Side-chain substitutions in a minibinder against a NUDIX protein

The target is a NUDIX domain-containing protein from Bacillaceae.

Target sequence: MIKVKALGLLFRELEMLVEAYYGKHSKGFGSYYRPLGGNIEVGEHSKETVVREFEEELGIDVNVNQYITCLENRFQIGEEWSHEMIQLYTVSFSEAKYYEKETYSFLEHDAVAKWISIKDVVDGNIHCYPNGLGTVLKRMTTQDK

Starting minibinder sequence: MKEMTIEELRRAALSSLGQKILLNRAAKKNPSGKVLTLEEVEEAVEKMSEEELREIVEKLRQI

Folding the sequences together gives this model.
């Protein structure tokens, strides 16, 4: 089954907010990361998905700033194929105070969001999914007008 | 960094990532604590010092 997802890229200086995972992933076993977001629900616009997921996961309002692109991602974990279409947006917290934490506990399950270096993602020093995100982040450093 | 005009620095600072850096910085200075819109960021860039613009552009180039 092809999954449709939306993710929110949220930045603080040269860091970005990601969910931290530990386990098996397409490139091995260990720590890996992903921006916050989730599955697009029927009848929901993908920008609404991003806002809803930040509220559900962190209890924090975000503003959607900009649509970036759609990534098509095909990968295997073990012998099982995954296929995803991922709408990417940039988002910001509604208030400055929400930027002041170093980690964010999820409301509904035992998970943590944290800040990671954008450069480490671009350079491939850490595993941050979806694949292709590093190229997107690199393009975001230059003028787009 | 090679010499850039202030106008070149403004354009370079308004990259997609540069705008997001500016949203956060402006929110820290705002008495209400509210984060700016992208339109407000573009307006704020016109009032920024050359030194601050250069810092942002240099940070973006480190990526």

All structures and effects described here come from computational prediction rather than measurement, and real binding may differ.

The first variant, Leu23→Met in the binder's second helix, is predicted to strengthen binding and becomes the current lead. Both side chains only graze the target's Asn65 and Ser92, so the contacts do not explain the gain.

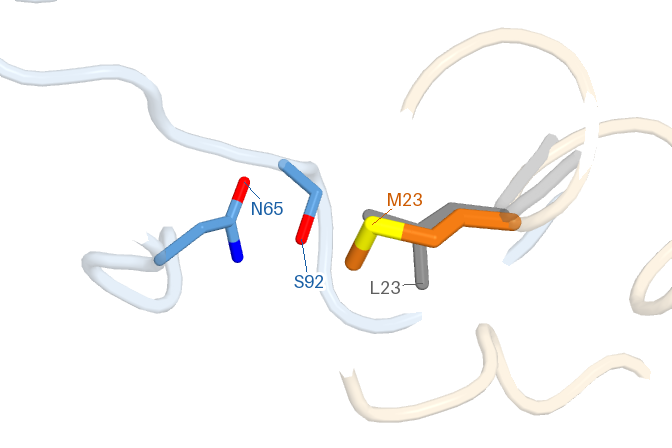
Leu23→Met, with the old side chain in gray, the new one in orange, and target residues Asn65 and Ser92 in blue. The close-ups each come from a single predicted structure, whose polar contacts are dashed; the text goes by what most predictions agree on, which may be fewer bonds.

Leu17→Arg/Lys20→Glu/Val35→Ser is expected to reduce affinity sharply, and the binder can no longer be placed reliably. In the current lead, Leu17 of helix 2 sits against the target's Phe11, Ile118, Met140 and Thr141. Binder Lys20 also meets Phe11, while the loop residue Val35 rests on target Ser94, Glu95 and Tyr99. A charge in the largely nonpolar site around position 17 is a plausible cause, though the three effects cannot be separated.

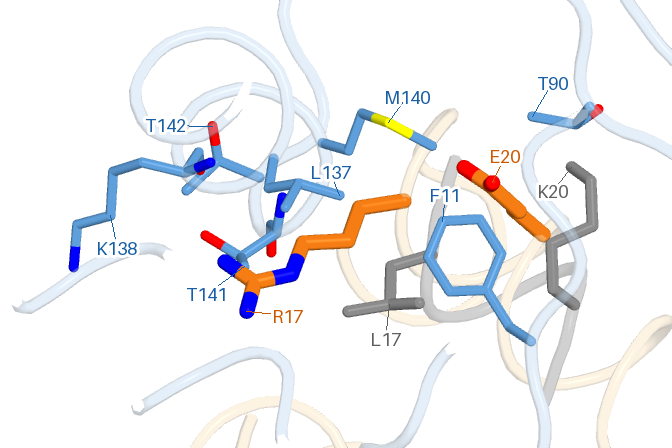
Leu17→Arg/Lys20→Glu superimposed on the lead's pose, near target Phe11, Thr90, Met140 and Thr141.

Ser15→Glu brings a large predicted loss. The serine, in the loop before helix 2, hydrogen-bonds to the backbone of target Met140 and Thr141, whereas the variant has no dependable binding mode. Glutamate is longer and cannot donate a hydrogen bond when charged, which probably suits such a close approach to the main chain poorly.

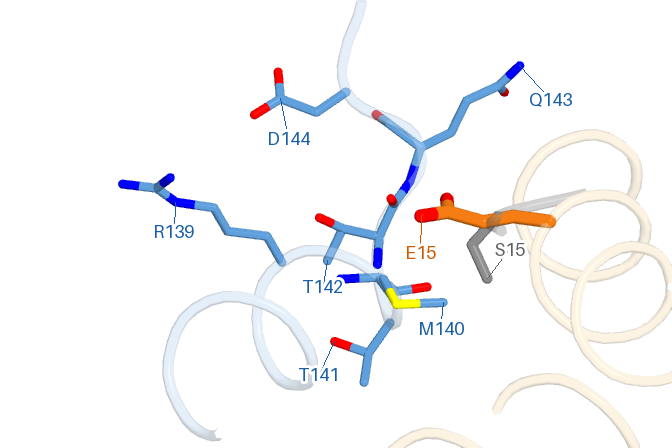
Ser15→Glu overlaid on the lead's pose, beside target residues Arg139 to Asp144.

Ser15→Phe/Leu17→His/Lys20→Val is predicted to weaken binding greatly, and the arrangement of the complex becomes uncertain. Phenylalanine lacks the serine hydroxyl, histidine brings polarity to the position facing target Phe11 and Ile118, and valine is a poor helix former. Any of these may contribute.

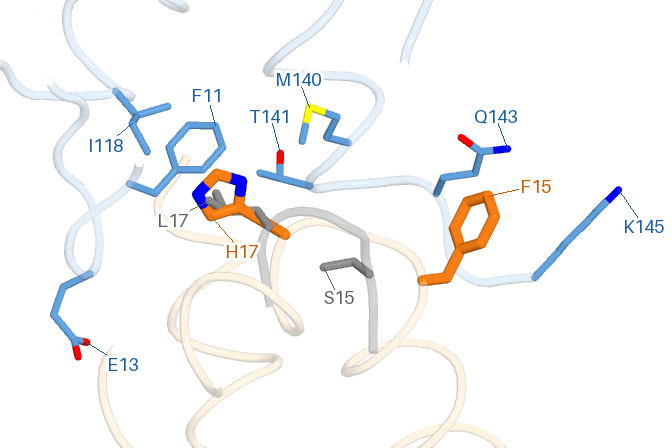
Ser15→Phe/Leu17→His, with target residues including Phe11, Ile118, Met140 and Thr141.

In helix 3, Leu38→Phe is expected to hurt considerably. The ring lies against target Asn65 and Gln66 just as leucine does, and binder Lys20 even gains a hydrogen bond to Asn65. The contacts offer no clear explanation, although a rigid ring may be too bulky for this polar surface.

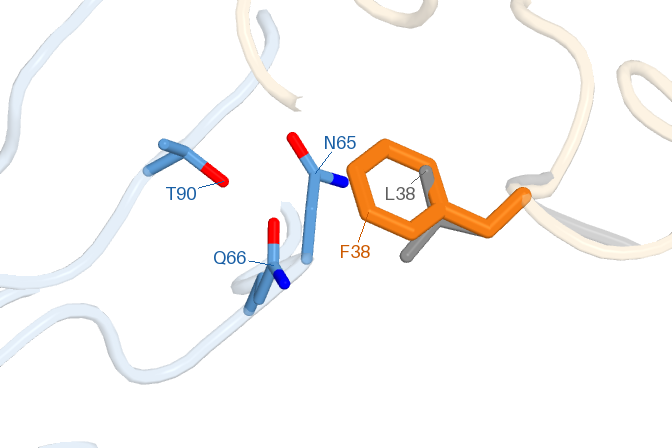
Leu38→Phe beside target Asn65, Gln66 and Thr90.

Gln62→Met, in helix 4, leaves predicted binding about the same and is not kept. Either residue hydrogen-bonds to target Lys119 through its own backbone, which may be why the side chain matters little. Binder Leu17 loses contact with target Thr141 at no evident cost.

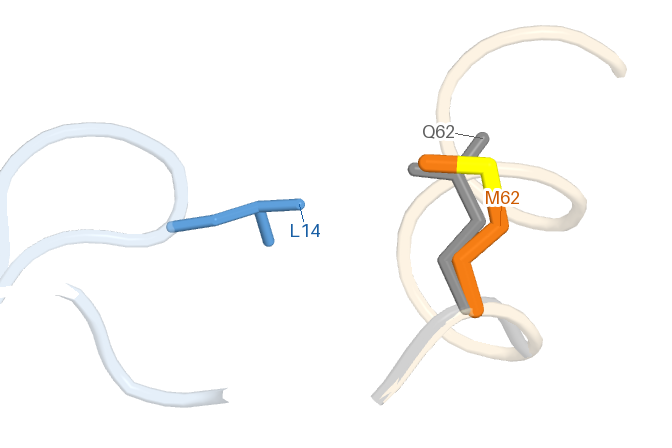
Gln62→Met near target Leu14.

Ala27→Gly also makes little predicted difference, and alanine stays. This helix 2 residue rests against target Ala96, which glycine scarcely reaches, and binder Leu60 parts from target Thr141. Neither contact appears to contribute much.

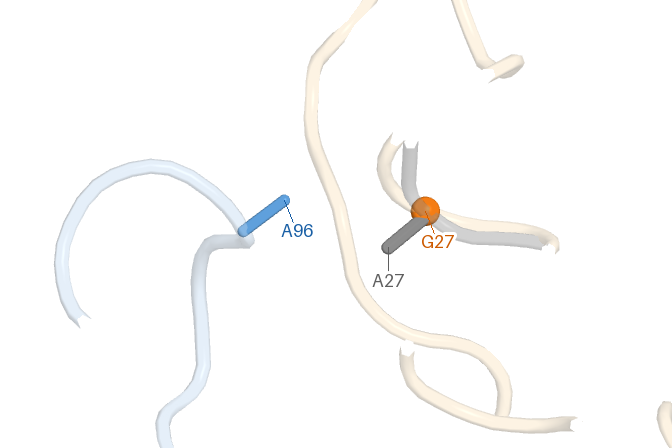
Ala27→Gly next to target Ala96.

A large predicted loss follows from Leu17→Ile/Lys59→Arg/Ile63→Glu, which yields no trustworthy complex. In the current lead, Lys59 of helix 4 forms a salt bridge with target Glu13, and the terminal Ile63 nestles among target Leu14, Ile118, Lys119, Val122 and Thr141. Arginine preserves the positive charge, but glutamate seems a poor match for that mostly hydrophobic patch. The different branching of isoleucine at position 17 could matter as well.

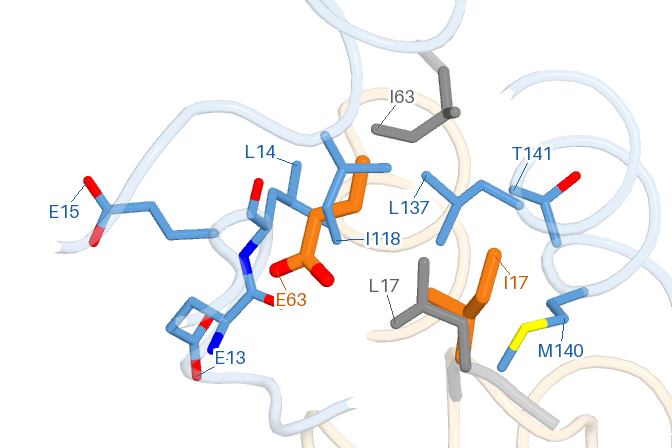
Leu17→Ile/Ile63→Glu placed on the lead's pose, with target Leu14, Ile118, Met140 and Thr141.

Asn24→Tyr is predicted to boost binding greatly, and this variant becomes the current lead. From helix 2, asparagine contacts only Tyr99 on the target, while tyrosine keeps that partner and extends to Arg12 and Glu13. The broad ring probably helps by covering surface that the short amide leaves open, since even charged residues offer nonpolar carbons for packing.

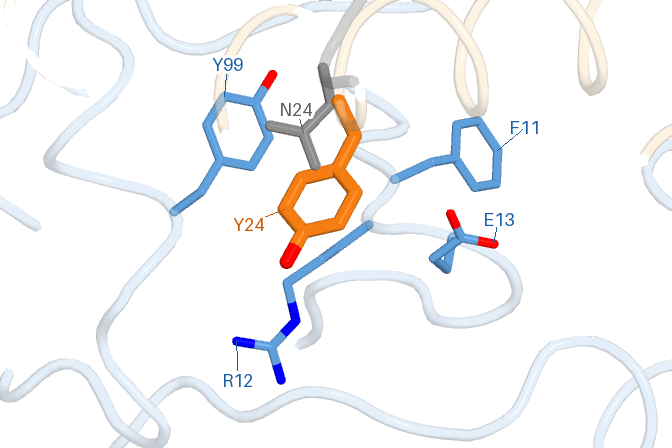
Asn24→Tyr among target Phe11, Arg12, Glu13 and Tyr99.

At the same position, Tyr24→Asp is predicted to diminish binding severely. Aspartate hydrogen-bonds to target Ser92 and Tyr99, and binder Lys20 gains bonds to target Val91 and Ser92. However, the packing against target Arg12 and Glu13 disappears, as do contacts elsewhere, including the bond from binder Ser15 to target Thr141. The new polar bonds apparently cannot repay the lost packing and the cost of stripping water from a carboxylate.

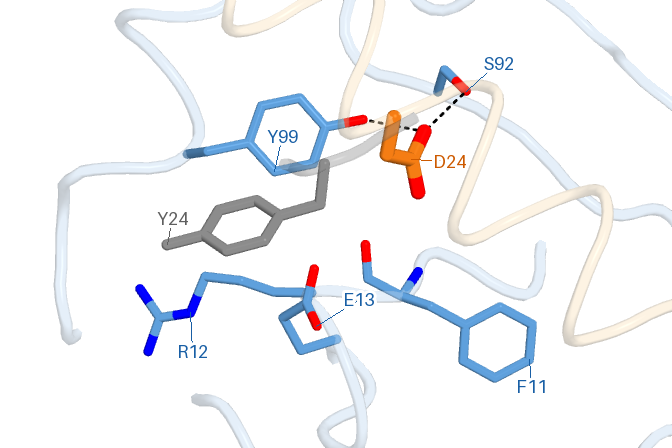
Tyr24→Asp with target Arg12, Glu13, Ser92 and Tyr99.

Arg11→Lys/Leu17→Asp/Met23→Phe is expected to hurt badly, leaving the binder's position unresolved. In the current lead, Arg11 of helix 1 merely brushes target Gln143, and Met23 leans on target Asn65. The likeliest cause is the carboxylate replacing Leu17 among hydrophobic target residues, but it is not tested alone.

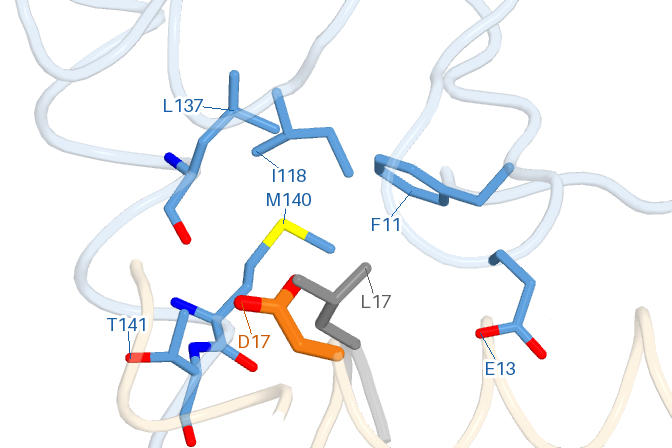
Leu17→Asp superimposed on the lead's pose, near target Phe11, Ile118, Leu137 and Met140.

Met1→Leu is predicted to be neutral and is not adopted. Neither residue makes a lasting contact with the target from the binder's amino terminus.

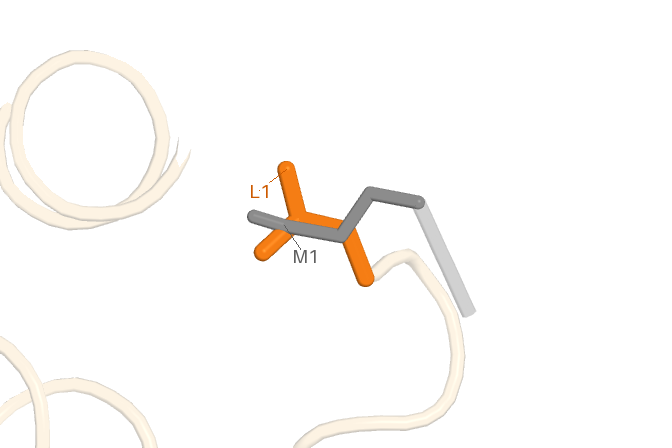
Met1→Leu, with no target residue near enough to show.

Ser16→Pro/Gln19→Ile/Lys20→Ala is expected to enhance affinity, and all three substitutions enter the current lead. At the start of helix 2, proline gives up serine's hydrogen bonds to target Gln66 and Met140, but still lies against Met140 and now reaches Ile68. Binder Ile19, like the glutamine before it, only skims Gln66. Binder Ala20 stays on target Phe11 while shedding lysine's bonds to Asn65 and Thr90. Binder Leu17 and Ile21 also lose their packing against target Met140 and Leu14, respectively. Proline suits a helix's first turn and alanine favors helices, so a steadier, less polar segment may account for the gain, though no single substitution can be credited.

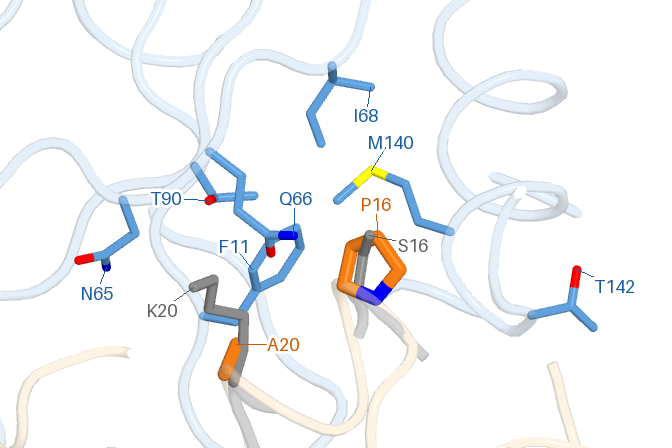
Ser16→Pro/Lys20→Ala with target Phe11, Asn65, Gln66, Ile68 and Met140.

With Arg11→Asn/Ala27→Val/Leu38→Val, expected affinity hardly moves, and the current lead stands. Binder Asn11 makes a backbone hydrogen bond to target Gln143, Val27 retains alanine's contacts with target Ala96 and Tyr99, and position 38 shifts from target Gln66 to Asn65. Binder Leu17 and Ile21 recover their lost packing, but other contacts go, including a backbone bond between binder Pro31 and target Lys97. These changes may simply cancel.

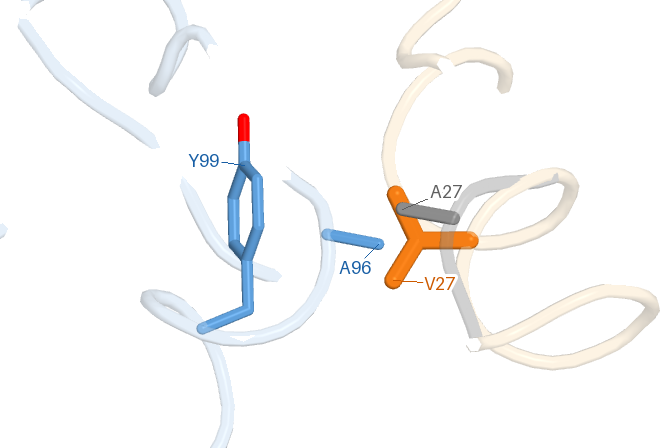
Ala27→Val beside target Ala96 and Tyr99.

Glu42→Tyr produces no appreciable predicted change and is left out. This helix 3 position has no steady partner on the target before or after, so the ring presumably has nothing to cover.

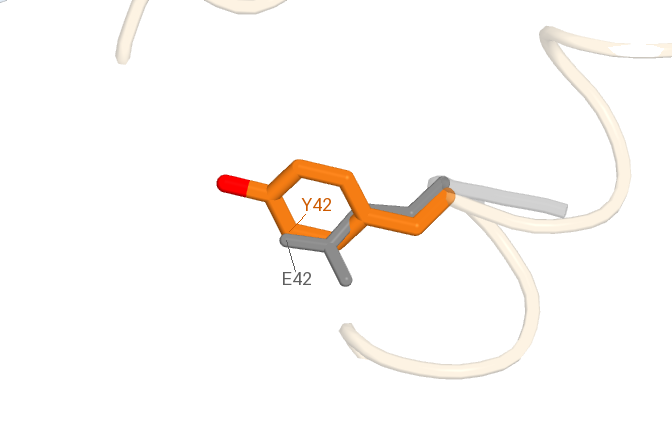
Glu42→Tyr, with no target residue close enough to appear.

Leu17→Ser/Ala27→Pro/Ile63→Val is predicted to weaken binding markedly. Binder Ser17 hydrogen-bonds to the backbone of target Met140 and touches Thr141, but loses Phe11 and Ile118. The shorter Val63 no longer reaches target Ile118 or Lys119, and its backbone bond to Lys138 is gone. Binder Pro27 loses target Tyr99 and, lying late in helix 2, may disturb the following loop, where Pro31 releases target Lys97. Thinner hydrophobic packing and backbone strain could both contribute.

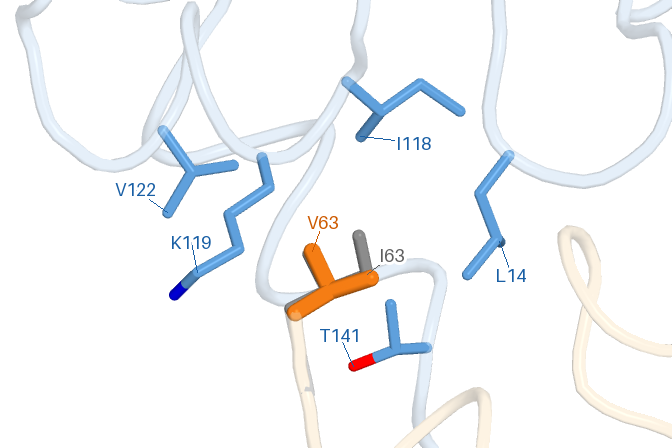
Ile63→Val among target Leu14, Ile118, Lys119, Val122 and Thr141.

For Pro16→Leu/Met23→Arg/Tyr24→Leu, the predicted loss is large, and no reliable placement emerges. The replaced helix 2 residues meet the target at Ile68 and Met140, at Asn65, and at Arg12, Glu13 and Tyr99, respectively. Removal of the tyrosine ring fits the earlier results at position 24, although the other substitutions may add to the damage.

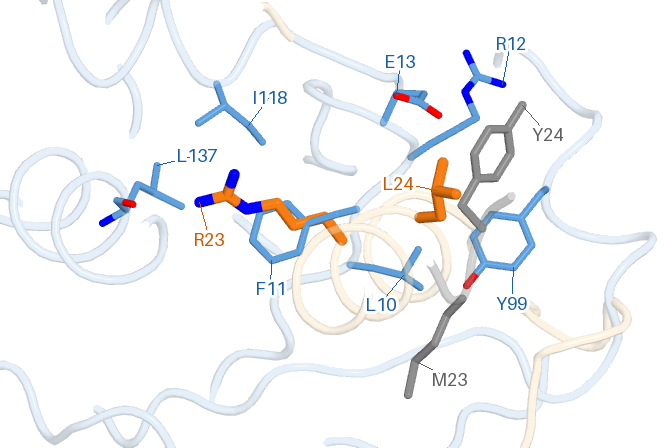
Met23→Arg/Tyr24→Leu overlaid on the lead's pose, near target Phe11, Arg12, Glu13 and Tyr99.

Met1→Leu, repeated on the current lead, again leaves predicted binding essentially unchanged. The terminus still has no stable contact with the target, and methionine is retained.

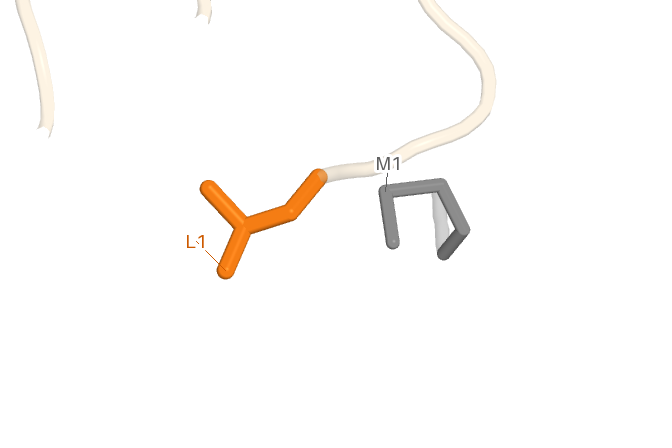
Met1→Leu with the earlier binder superimposed on the new pose and no target residue in range.

Met23→Leu/Tyr24→Asn/Arg61→Asn is expected to reduce affinity substantially. Binder Leu23 only grazes target Asn65 and Ser92, while Asn24 keeps target Arg12 but loses Glu13 and Tyr99. Position 61, in helix 4, engages the target in neither form. The loss therefore probably comes from reversing two substitutions that each gave a predicted gain alone.

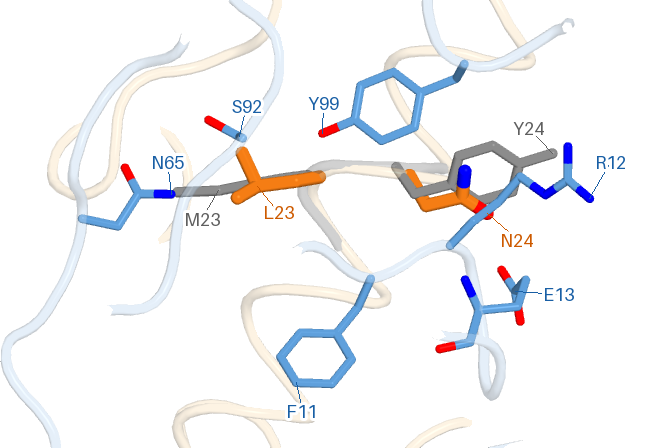
Met23→Leu/Tyr24→Asn with target Arg12, Glu13, Asn65, Ser92 and Tyr99.

The best design overall carries Ser16→Pro/Gln19→Ile/Lys20→Ala/Leu23→Met/Asn24→Tyr. It is predicted to bind far more strongly than the starting minibinder, and its interface is modelled with confidence.

Final sequence: MKEMTIEELRRAALSPLGIAILMYRAAKKNPSGKVLTLEEVEEAVEKMSEEELREIVEKLRQI

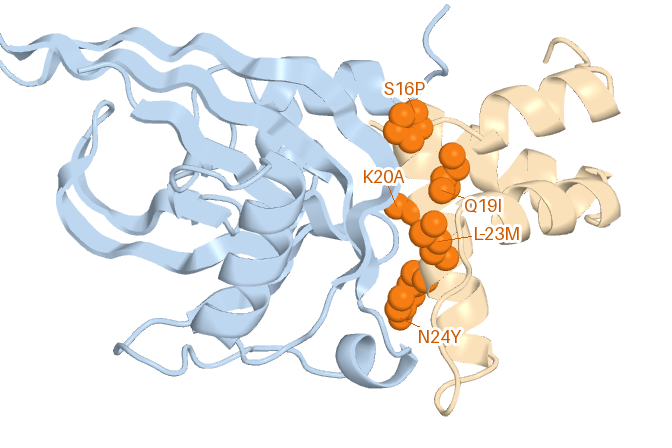
The final complex, with the target in pale blue, the binder in pale orange, and side chains that differ from the start as orange spheres.

The predictions favor a binder whose second helix presents a largely nonpolar face to this target. The clearest preferences are tyrosine at position 24, spanning target Arg12, Glu13 and Tyr99, and a small hydrogen-bonding serine at 15, against the backbone of target Met140 and Thr141. Methionine is preferred to leucine at 23, and Pro16, Ile19 and Ala20 are favored as a group. Leu17 and Ile63 appear to anchor the binder on the hydrophobic surface formed by target Phe11, Leu14, Ile118 and Val122, although that evidence comes only from combined substitutions. A salt bridge from binder Arg25 to target Glu13, and backbone bonds from the following loop to target Ser94, Ala96 and Lys97, round out the modelled interface.

The predictions argue against acidic residues at binder positions 15 and 24 and phenylalanine at 38. Less directly, they disfavor replacing Leu17, shortening or charging Ile63, and placing proline late in helix 2. The substitutions tried at positions 1, 42 and 62 make little difference. On this surface, added hydrogen bonds are not expected to make up for the loss of well-fitted aromatic and aliphatic side chains.